# Shaping a minibinder around a flavodoxin's aromatic helix

A phenylalanine juts from a helix of this Eubacteriales flavodoxin, flanked in sequence by another phenylalanine and a tryptophan. A 66-residue minibinder is modelled against this helix and the nearby loops. All structures and effects described here come from computation, not from experiment.

Target sequence: MKSIVVYYSLEGNTKYAAEKIAEMIGADLLELKPVKDYPTGKVSKFFWGGKSAVMAETPDLEPYEFDKDLYERIIIGFPIWASNITPPIRTFIKENDIRDKKIAVFACQGGSGAEKAFEKLKAFIGVDSFEKEMILIDPKRRPSEENENKIEEFCEVM

Starting binder: QSEEERRAEYLYEEFSDLVEDNDYTLEYFSATLTKNGDFFVELKVTDDDTGEEIEMELTIYFPYFN

The predicted pose of the binder on its target:
Amino acid sequence: MKSIVVYYSLEGNTKYAAEKIAEMIGADLLELKPVKDYPTGKVSKFFWGGKSAVMAETPDLEPYEFDKDLYERIIIGFPIWASNITPPIRTFIKENDIRDKKIAVFACQGGSGAEKAFEKLKAFIGVDSFEKEMILIDPKRRPSEENENKIEEFCEVM
Amino acid sequence: QSEEERRAEYLYEEFSDLVEDNDYTLEYFSATLTKNGDFFVELKVTDDDTGEEIEMELTIYFPYFN
């Protein structure tokens, strides 16, 4: 089964997980890159990132190549901002109708909110369920055996 | 004043300054230390230009708090 991992990452946690998943299951990788970078200042990154997510923004992305007809499974990864879908993922879904694919999702969070974000993502894509859901606690910033075990379990039977 | 209270007050001051400088009103702010050493922040702002209210919950890591 041909799979692709489509992800957005600001600080590398989601990128770390995405690369590991792709290596373990032999999937392609697509990193979404917004044309306008999100702030990286102390409180400003959290406020402006959080606001953009709550406002359901759909930022412009740098050009990317994606042919959904090459894939049977799409794996979507993003960091959790304010319990919401991270805006670059919204743009990707708006530009690409993937409702006919097997969809799995993973998120990286510092605390909470991934479950709410996944429910919003199901509604935004227009599907009732995902094949798999995985929630990690900052796997690059806070390495742990628990995160690694979750990644291994997520990759099983894929 | 505990170290946790000092750090929470710093976050309040930084967020308050940021939102006021950008024409928002800070209506609510709460910062609570999590088990991981991060802060769980709840806040509500009003956009002074549009009147729109925005509520957020954030998990904030500052290297200077660790």

That phenylalanine is target F47, between F46 and W48. The binder meets the site with its first helix, its strands and its loops. Each step makes substitutions in the running best, initially the starting binder, and is compared with it.

## Y10->T, E57->Q and T59->P

Binder Y10, in the helix, has no steady target contact. On strand 3, E57 hydrogen-bonds to target S83, and T59 rests against target G110 and G111. With these substitutions, predicted binding is reduced, so they are dropped.

T10 stays free, while Q57 only grazes target A82 and P59 target F46. Proline lacks a backbone NH and may disturb the strand, though its effect is not isolated.

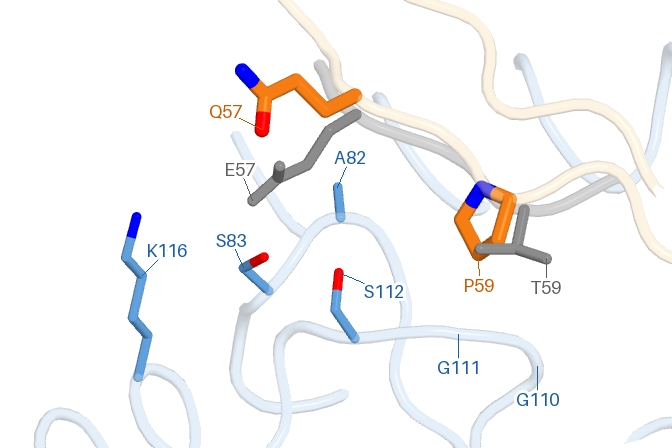
T59->P and E57->Q near target S83, G110 and G111, with old side chains gray, new ones orange and target residues blue. Dashes in these pictures mark polar contacts in a single prediction; the description keeps to bonds found in a majority of the models.

## Y61->T and F62->I

In the binder's last loop, Y61 lies against target R141, and F62 against target K42 and V43. The variant looks like a worse binder in the model and is set aside.

T61 still reaches target R141, but I62 has no lasting contact. Small branched side chains probably cover these long target residues less well than rings do.

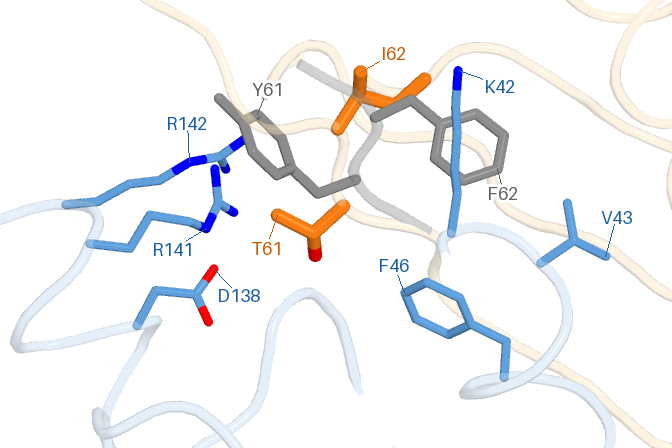
Y61->T and F62->I near target K42, V43 and R141.

## Y61->W and Y64->E

Binder Y61 touches target R141, and Y64 leans on target K42. The variant behaves computationally as an improved binder and becomes the running best.

W61 reaches target E11 and F46 as well as R141, and E64 forms a salt bridge with target K42, although binder I54 loses target V54. The broader ring, the complementary charge or both could be responsible.

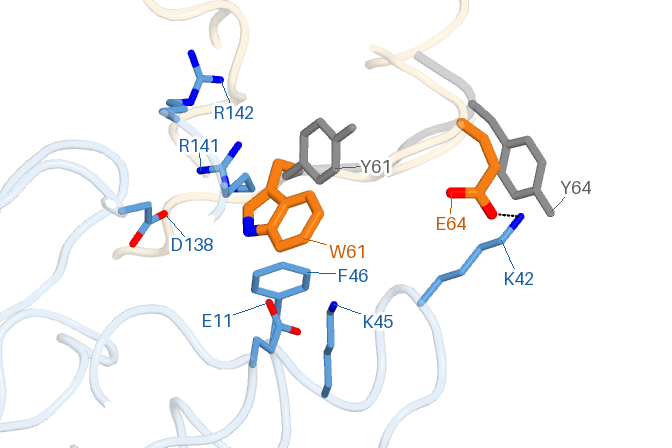
Y61->W and Y64->E near target E11, K42, F46 and R141.

## E14->L

Binder E14 sits in the helix against target V43. Introduced here, leucine severely impairs predicted binding and is not kept.

The model cannot place the variant with confidence. Leucine beside valine seems chemically reasonable, and the contacts do not explain the result.

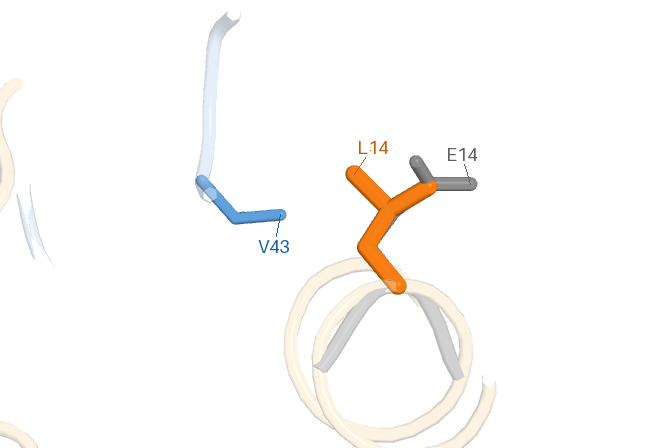
E14->L near target V43, with the variant laid onto the earlier design's pose.

## L18->F

Binder L18, a helical turn further on, touches target V43, S44 and F47. Predicted affinity goes up, and F18 joins the running best.

The ring keeps those partners and adds target W48. Binder Y24 gains target F47, while binder F15 and L43 lose it and E14 leaves target V43. A larger, flat side chain apparently suits this aromatic surface.

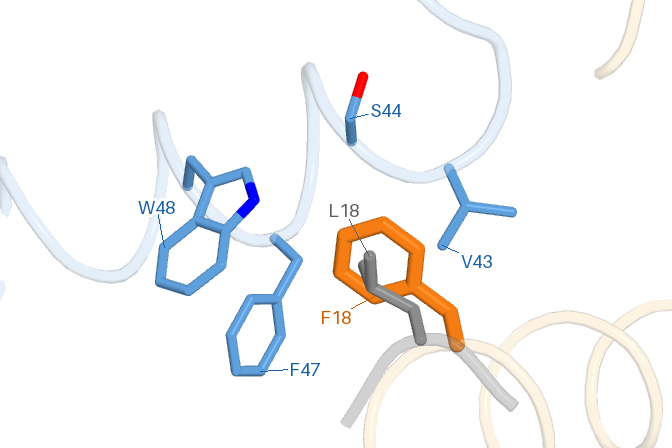
L18->F near target V43, S44, F47 and W48.

## E57->M

Binder E57 now has a salt bridge to target K116 alongside its hydrogen bond to target S83. Relative to the running best, predicted binding is about unchanged, and E57 stays.

M57 only brushes target A82. The lost polar bonds may be worth little because water competes for them.

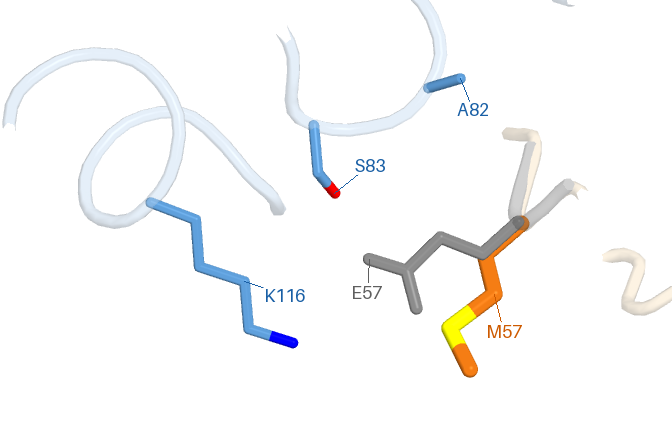
E57->M near target A82, S83 and K116.

## F15->R and F62->N

Binder F15 contacts target V43 from the helix, and F62 contacts target K42. With both replaced, binding is expected to be greatly reduced, so the phenylalanines remain.

No reliable bound arrangement emerges. Trading hydrophobic rings for polar groups could weaken the interface or the binder's fold, and arginine may be repelled by target K42.

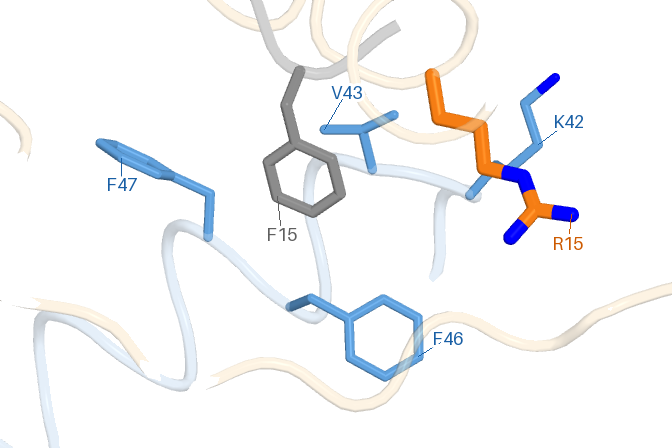
F15->R near target K42, V43, F46 and F47, with the variant laid onto the earlier design's pose.

## Y24->Q and L58->Y

Binder Y24, on strand 1, spans target F47, W48 and K51. L58, on strand 3, nestles against target F46 and A82. The variant looks like a far worse binder in the prediction and is discarded.

The binder shifts, with Q24 retaining only target F47 and Y58 only target F46. Glutamine may cover too little surface, or tyrosine may crowd the space that leucine fills.

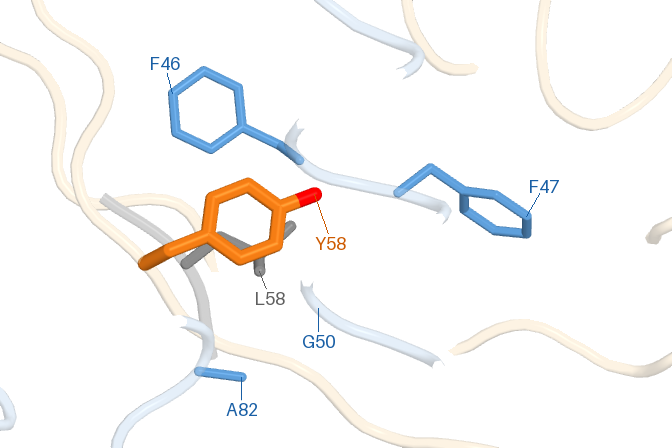
L58->Y near target F46, F47, G50 and A82.

## N22->H, Y24->E and F40->W

Binder N22 touches target W48 from the helix's end, Y24 covers target F47, W48 and K51, and F40 on strand 2 skims target S112. The modelled variant is a severely compromised binder and goes no further.

H22 keeps target W48, W40 has no steady partner, and E24 retains only a salt bridge to target K51. Binder D38 loses its bridge to target R142, and T59 leaves target G110. Losing the ring at 24 is a plausible cause, though not an isolated one.

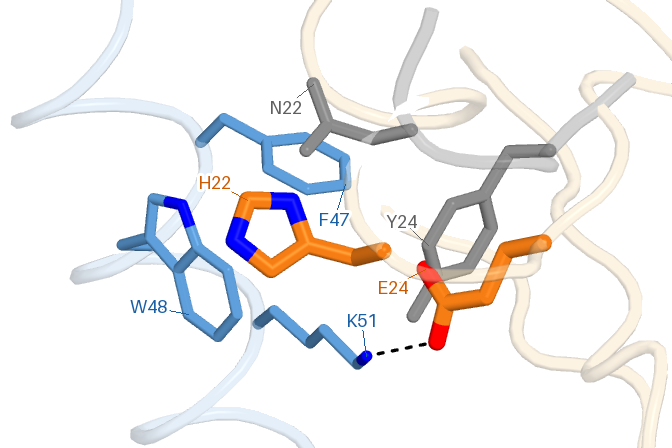
Y24->E and N22->H near target F47, W48 and K51.

## M56->F and E64->D

Binder M56, on strand 3, lies along target F47, G50 and K51, while E64 pairs with target K42. These substitutions have little effect on computed binding and are not adopted.

F56 additionally reaches target V54 and A82. D64 switches to target R141, close to the like-charged target D138. Binder F15, L43 and F65 gain contacts while L58 and F62 lose some, so the changes may cancel.

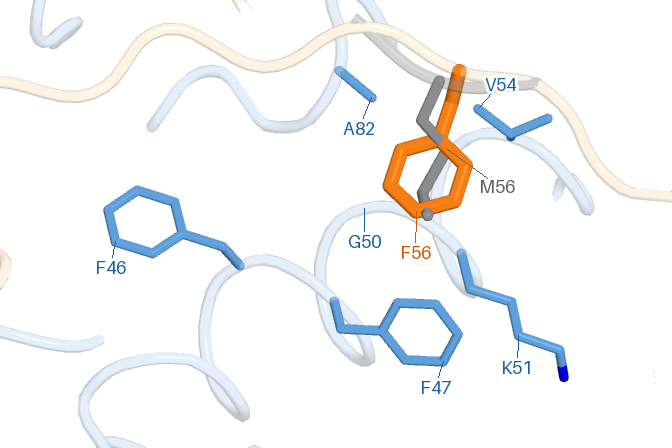
M56->F near target F47, G50, K51, V54 and A82.

## F18->Y, D38->E and F40->M

Binder F18 touches target V43, S44, F47 and W48. On strand 2, D38 forms salt bridges with target R141 and R142, and F40 skims target S112. Predicted affinity stays roughly flat, and the running best stands.

Y18 hydrogen-bonds to target W48 but loses F47. E38 keeps the bridges and reaches target G110, while M40 remains peripheral. These conservative changes seem to exchange comparable interactions.

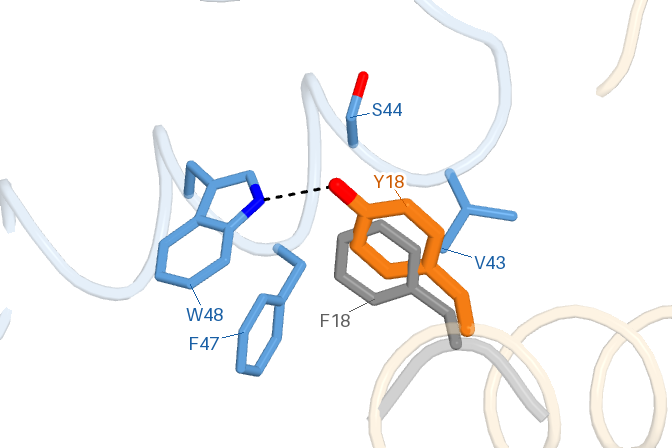
F18->Y near target V43, S44, F47 and W48.

## Y10->F, N22->H and D38->S

Binder Y10 now hydrogen-bonds to target K42, N22 touches target W48, and D38 pairs with target R141 and R142. Predicted binding holds at about the same level, and nothing is carried forward.

F10 loses its contact, H22 keeps target W48, and S38 hydrogen-bonds to the backbone of target G110. The salt bridges appear replaceable, perhaps because they also put an acid near target D138.

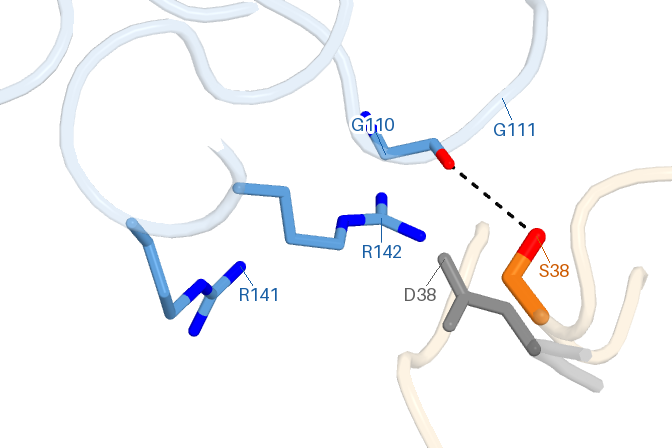
D38->S near target G110, G111, R141 and R142.

## E57->W

Binder E57 engages target S83 and K116. With tryptophan here, binding is predicted to be reduced, and glutamate is retained.

W57 makes only glancing contact with target A82 and S83, though binder L43 regains target F47. Methionine gives up the same polar bonds without penalty, so tryptophan's bulk is the likelier problem.

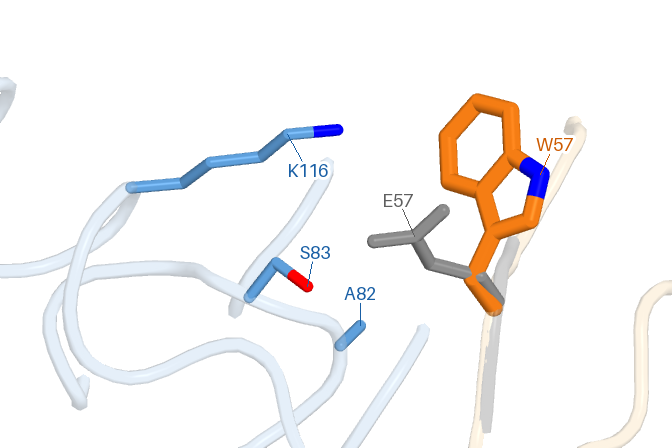
E57->W near target A82, S83 and K116.

## N36->F and E64->K

Binder N36, in a loop, hydrogen-bonds through its backbone to target R142, and E64 pairs with target K42. The modelled variant looks like a worse binder and is dropped.

F36 preserves the backbone bond and lies against target I137 and R142, while K64 has no stable partner. Reversing the charge beside a target lysine is the more obvious suspect, although neither substitution is tried alone.

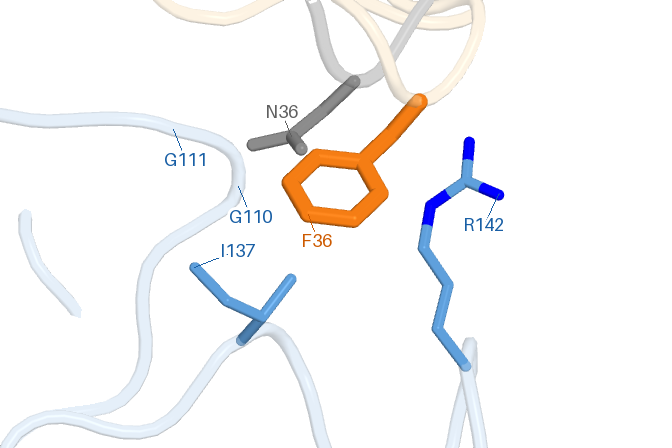
N36->F near target G110, G111, I137 and R142.

## E14->K, Y24->W and E52->D

Binder E14 now forms a salt bridge with target K42, Y24 covers target F47, W48 and K51, and E52 on strand 3 touches target M55. The variant behaves as a badly compromised binder in the model and is rejected.

Its placement is too uncertain for contacts to be read. K14 may repel target K42, or W24 may not fit where tyrosine does.

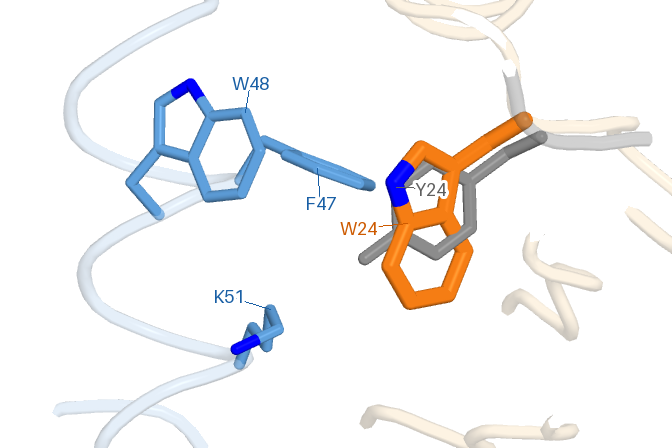
Y24->W near target F47, W48 and K51, with the variant laid onto the earlier design's pose.

## E57->Y

Binder E57 again starts out bonded to target S83 and K116. Tyrosine has essentially no effect on predicted binding, so the running best is unchanged.

Y57 barely reaches target A82 and S83. Its contacts resemble tryptophan's and do not explain the difference, though the smaller ring may be easier to accommodate.

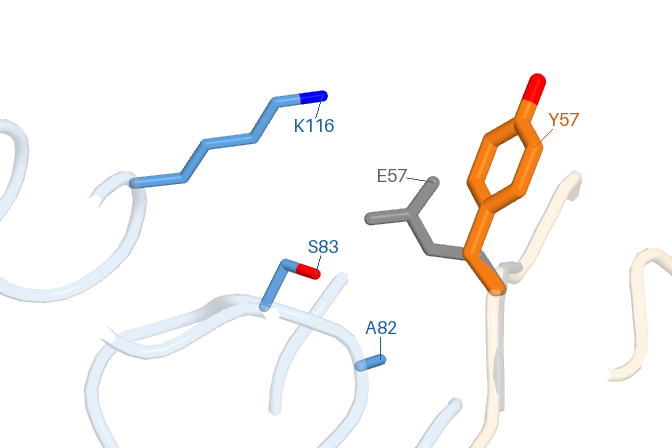
E57->Y near target A82, S83 and K116.

## E57->Y and W61->Q

Binder E57 holds target S83 and K116, and W61 lies against target R141. Predicted affinity falls sharply, and the pair is discarded.

Y57 grazes target A82, and Q61 still touches target R141. Binder L58 loses target A82, F62 loses target K42, and E64 moves from target K42 to K45, near the acidic target E11. Because E57->Y alone is neutral, W61->Q is implicated: the large ring probably steadies this loop against the target.

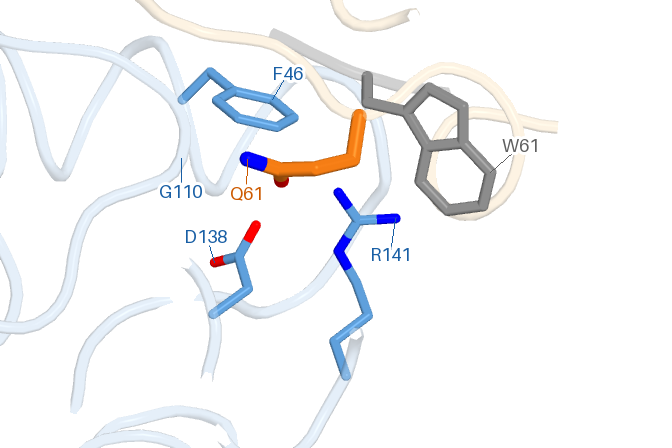
W61->Q near target F46, G110, D138 and R141.

## E14->L, N22->H and T59->N

Binder E14 pairs with target K42, N22 touches target W48, and T59 rests on target G110. Predicted binding improves, and this variant becomes the running best.

L14 meets target V43, and H22 keeps target W48. N59 lies along target G110, G111 and S112, hydrogen-bonding to the serine's side chain and backbone. Binder F15 gains target F46, while D38 loses its bridge to target R142. An amide suits a loop with so much exposed backbone, but the credit cannot be divided. E14->L fares very badly in the earlier design, so its effect appears to depend on the surrounding substitutions.

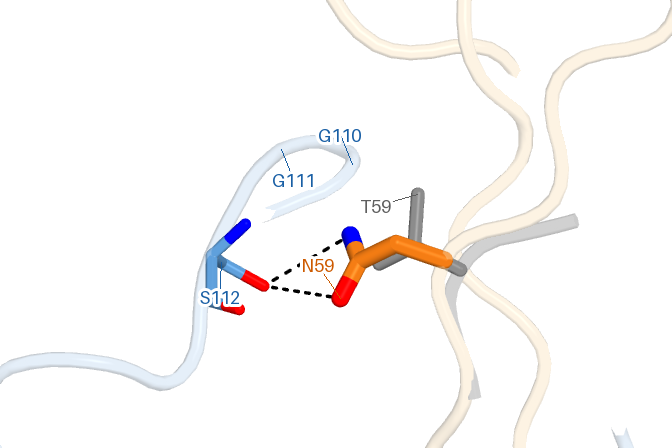
T59->N near target G110, G111 and S112.

## The final design

The overall best carries E14->L, L18->F, N22->H, T59->N, Y61->W and Y64->E. It is predicted to bind far better than the start, with a confidently modelled interface.

Final binder: QSEEERRAEYLYELFSDFVEDHDYTLEYFSATLTKNGDFFVELKVTDDDTGEEIEMELNIWFPEFN

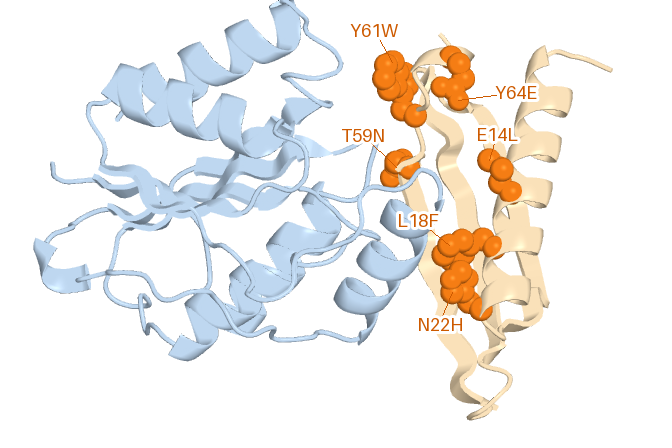
The final complex, with the target pale blue, the binder pale orange and side chains that differ from the start as orange spheres.

## What this target wants

The predictions favor hydrophobic cover over target V43, F46, F47 and W48. An aromatic ring at binder position 18 has the clearest support. Binder F15, Y24, M56, L58 and I60 complete the patch, and every variant replacing Y24 fares far worse, although each carries other substitutions.

Toward the target's basic residues, the predictions favor a large ring at binder 61 against R141, with phenylalanine at 62 and an acid at 64 near K42. Asparagine at binder 59 appears to suit the target's G110–S112 loop. Binder positions 38 and 57 are more forgiving, despite the salt bridges they can make.

The predictions argue against tryptophan at binder 57 and glutamine at 61. With less certainty, they disfavor proline at 59, tyrosine at 58, polar replacements at 15, 24 or 62, and positive charge facing target K42. Leucine at binder 14 is supported only alongside the other final substitutions.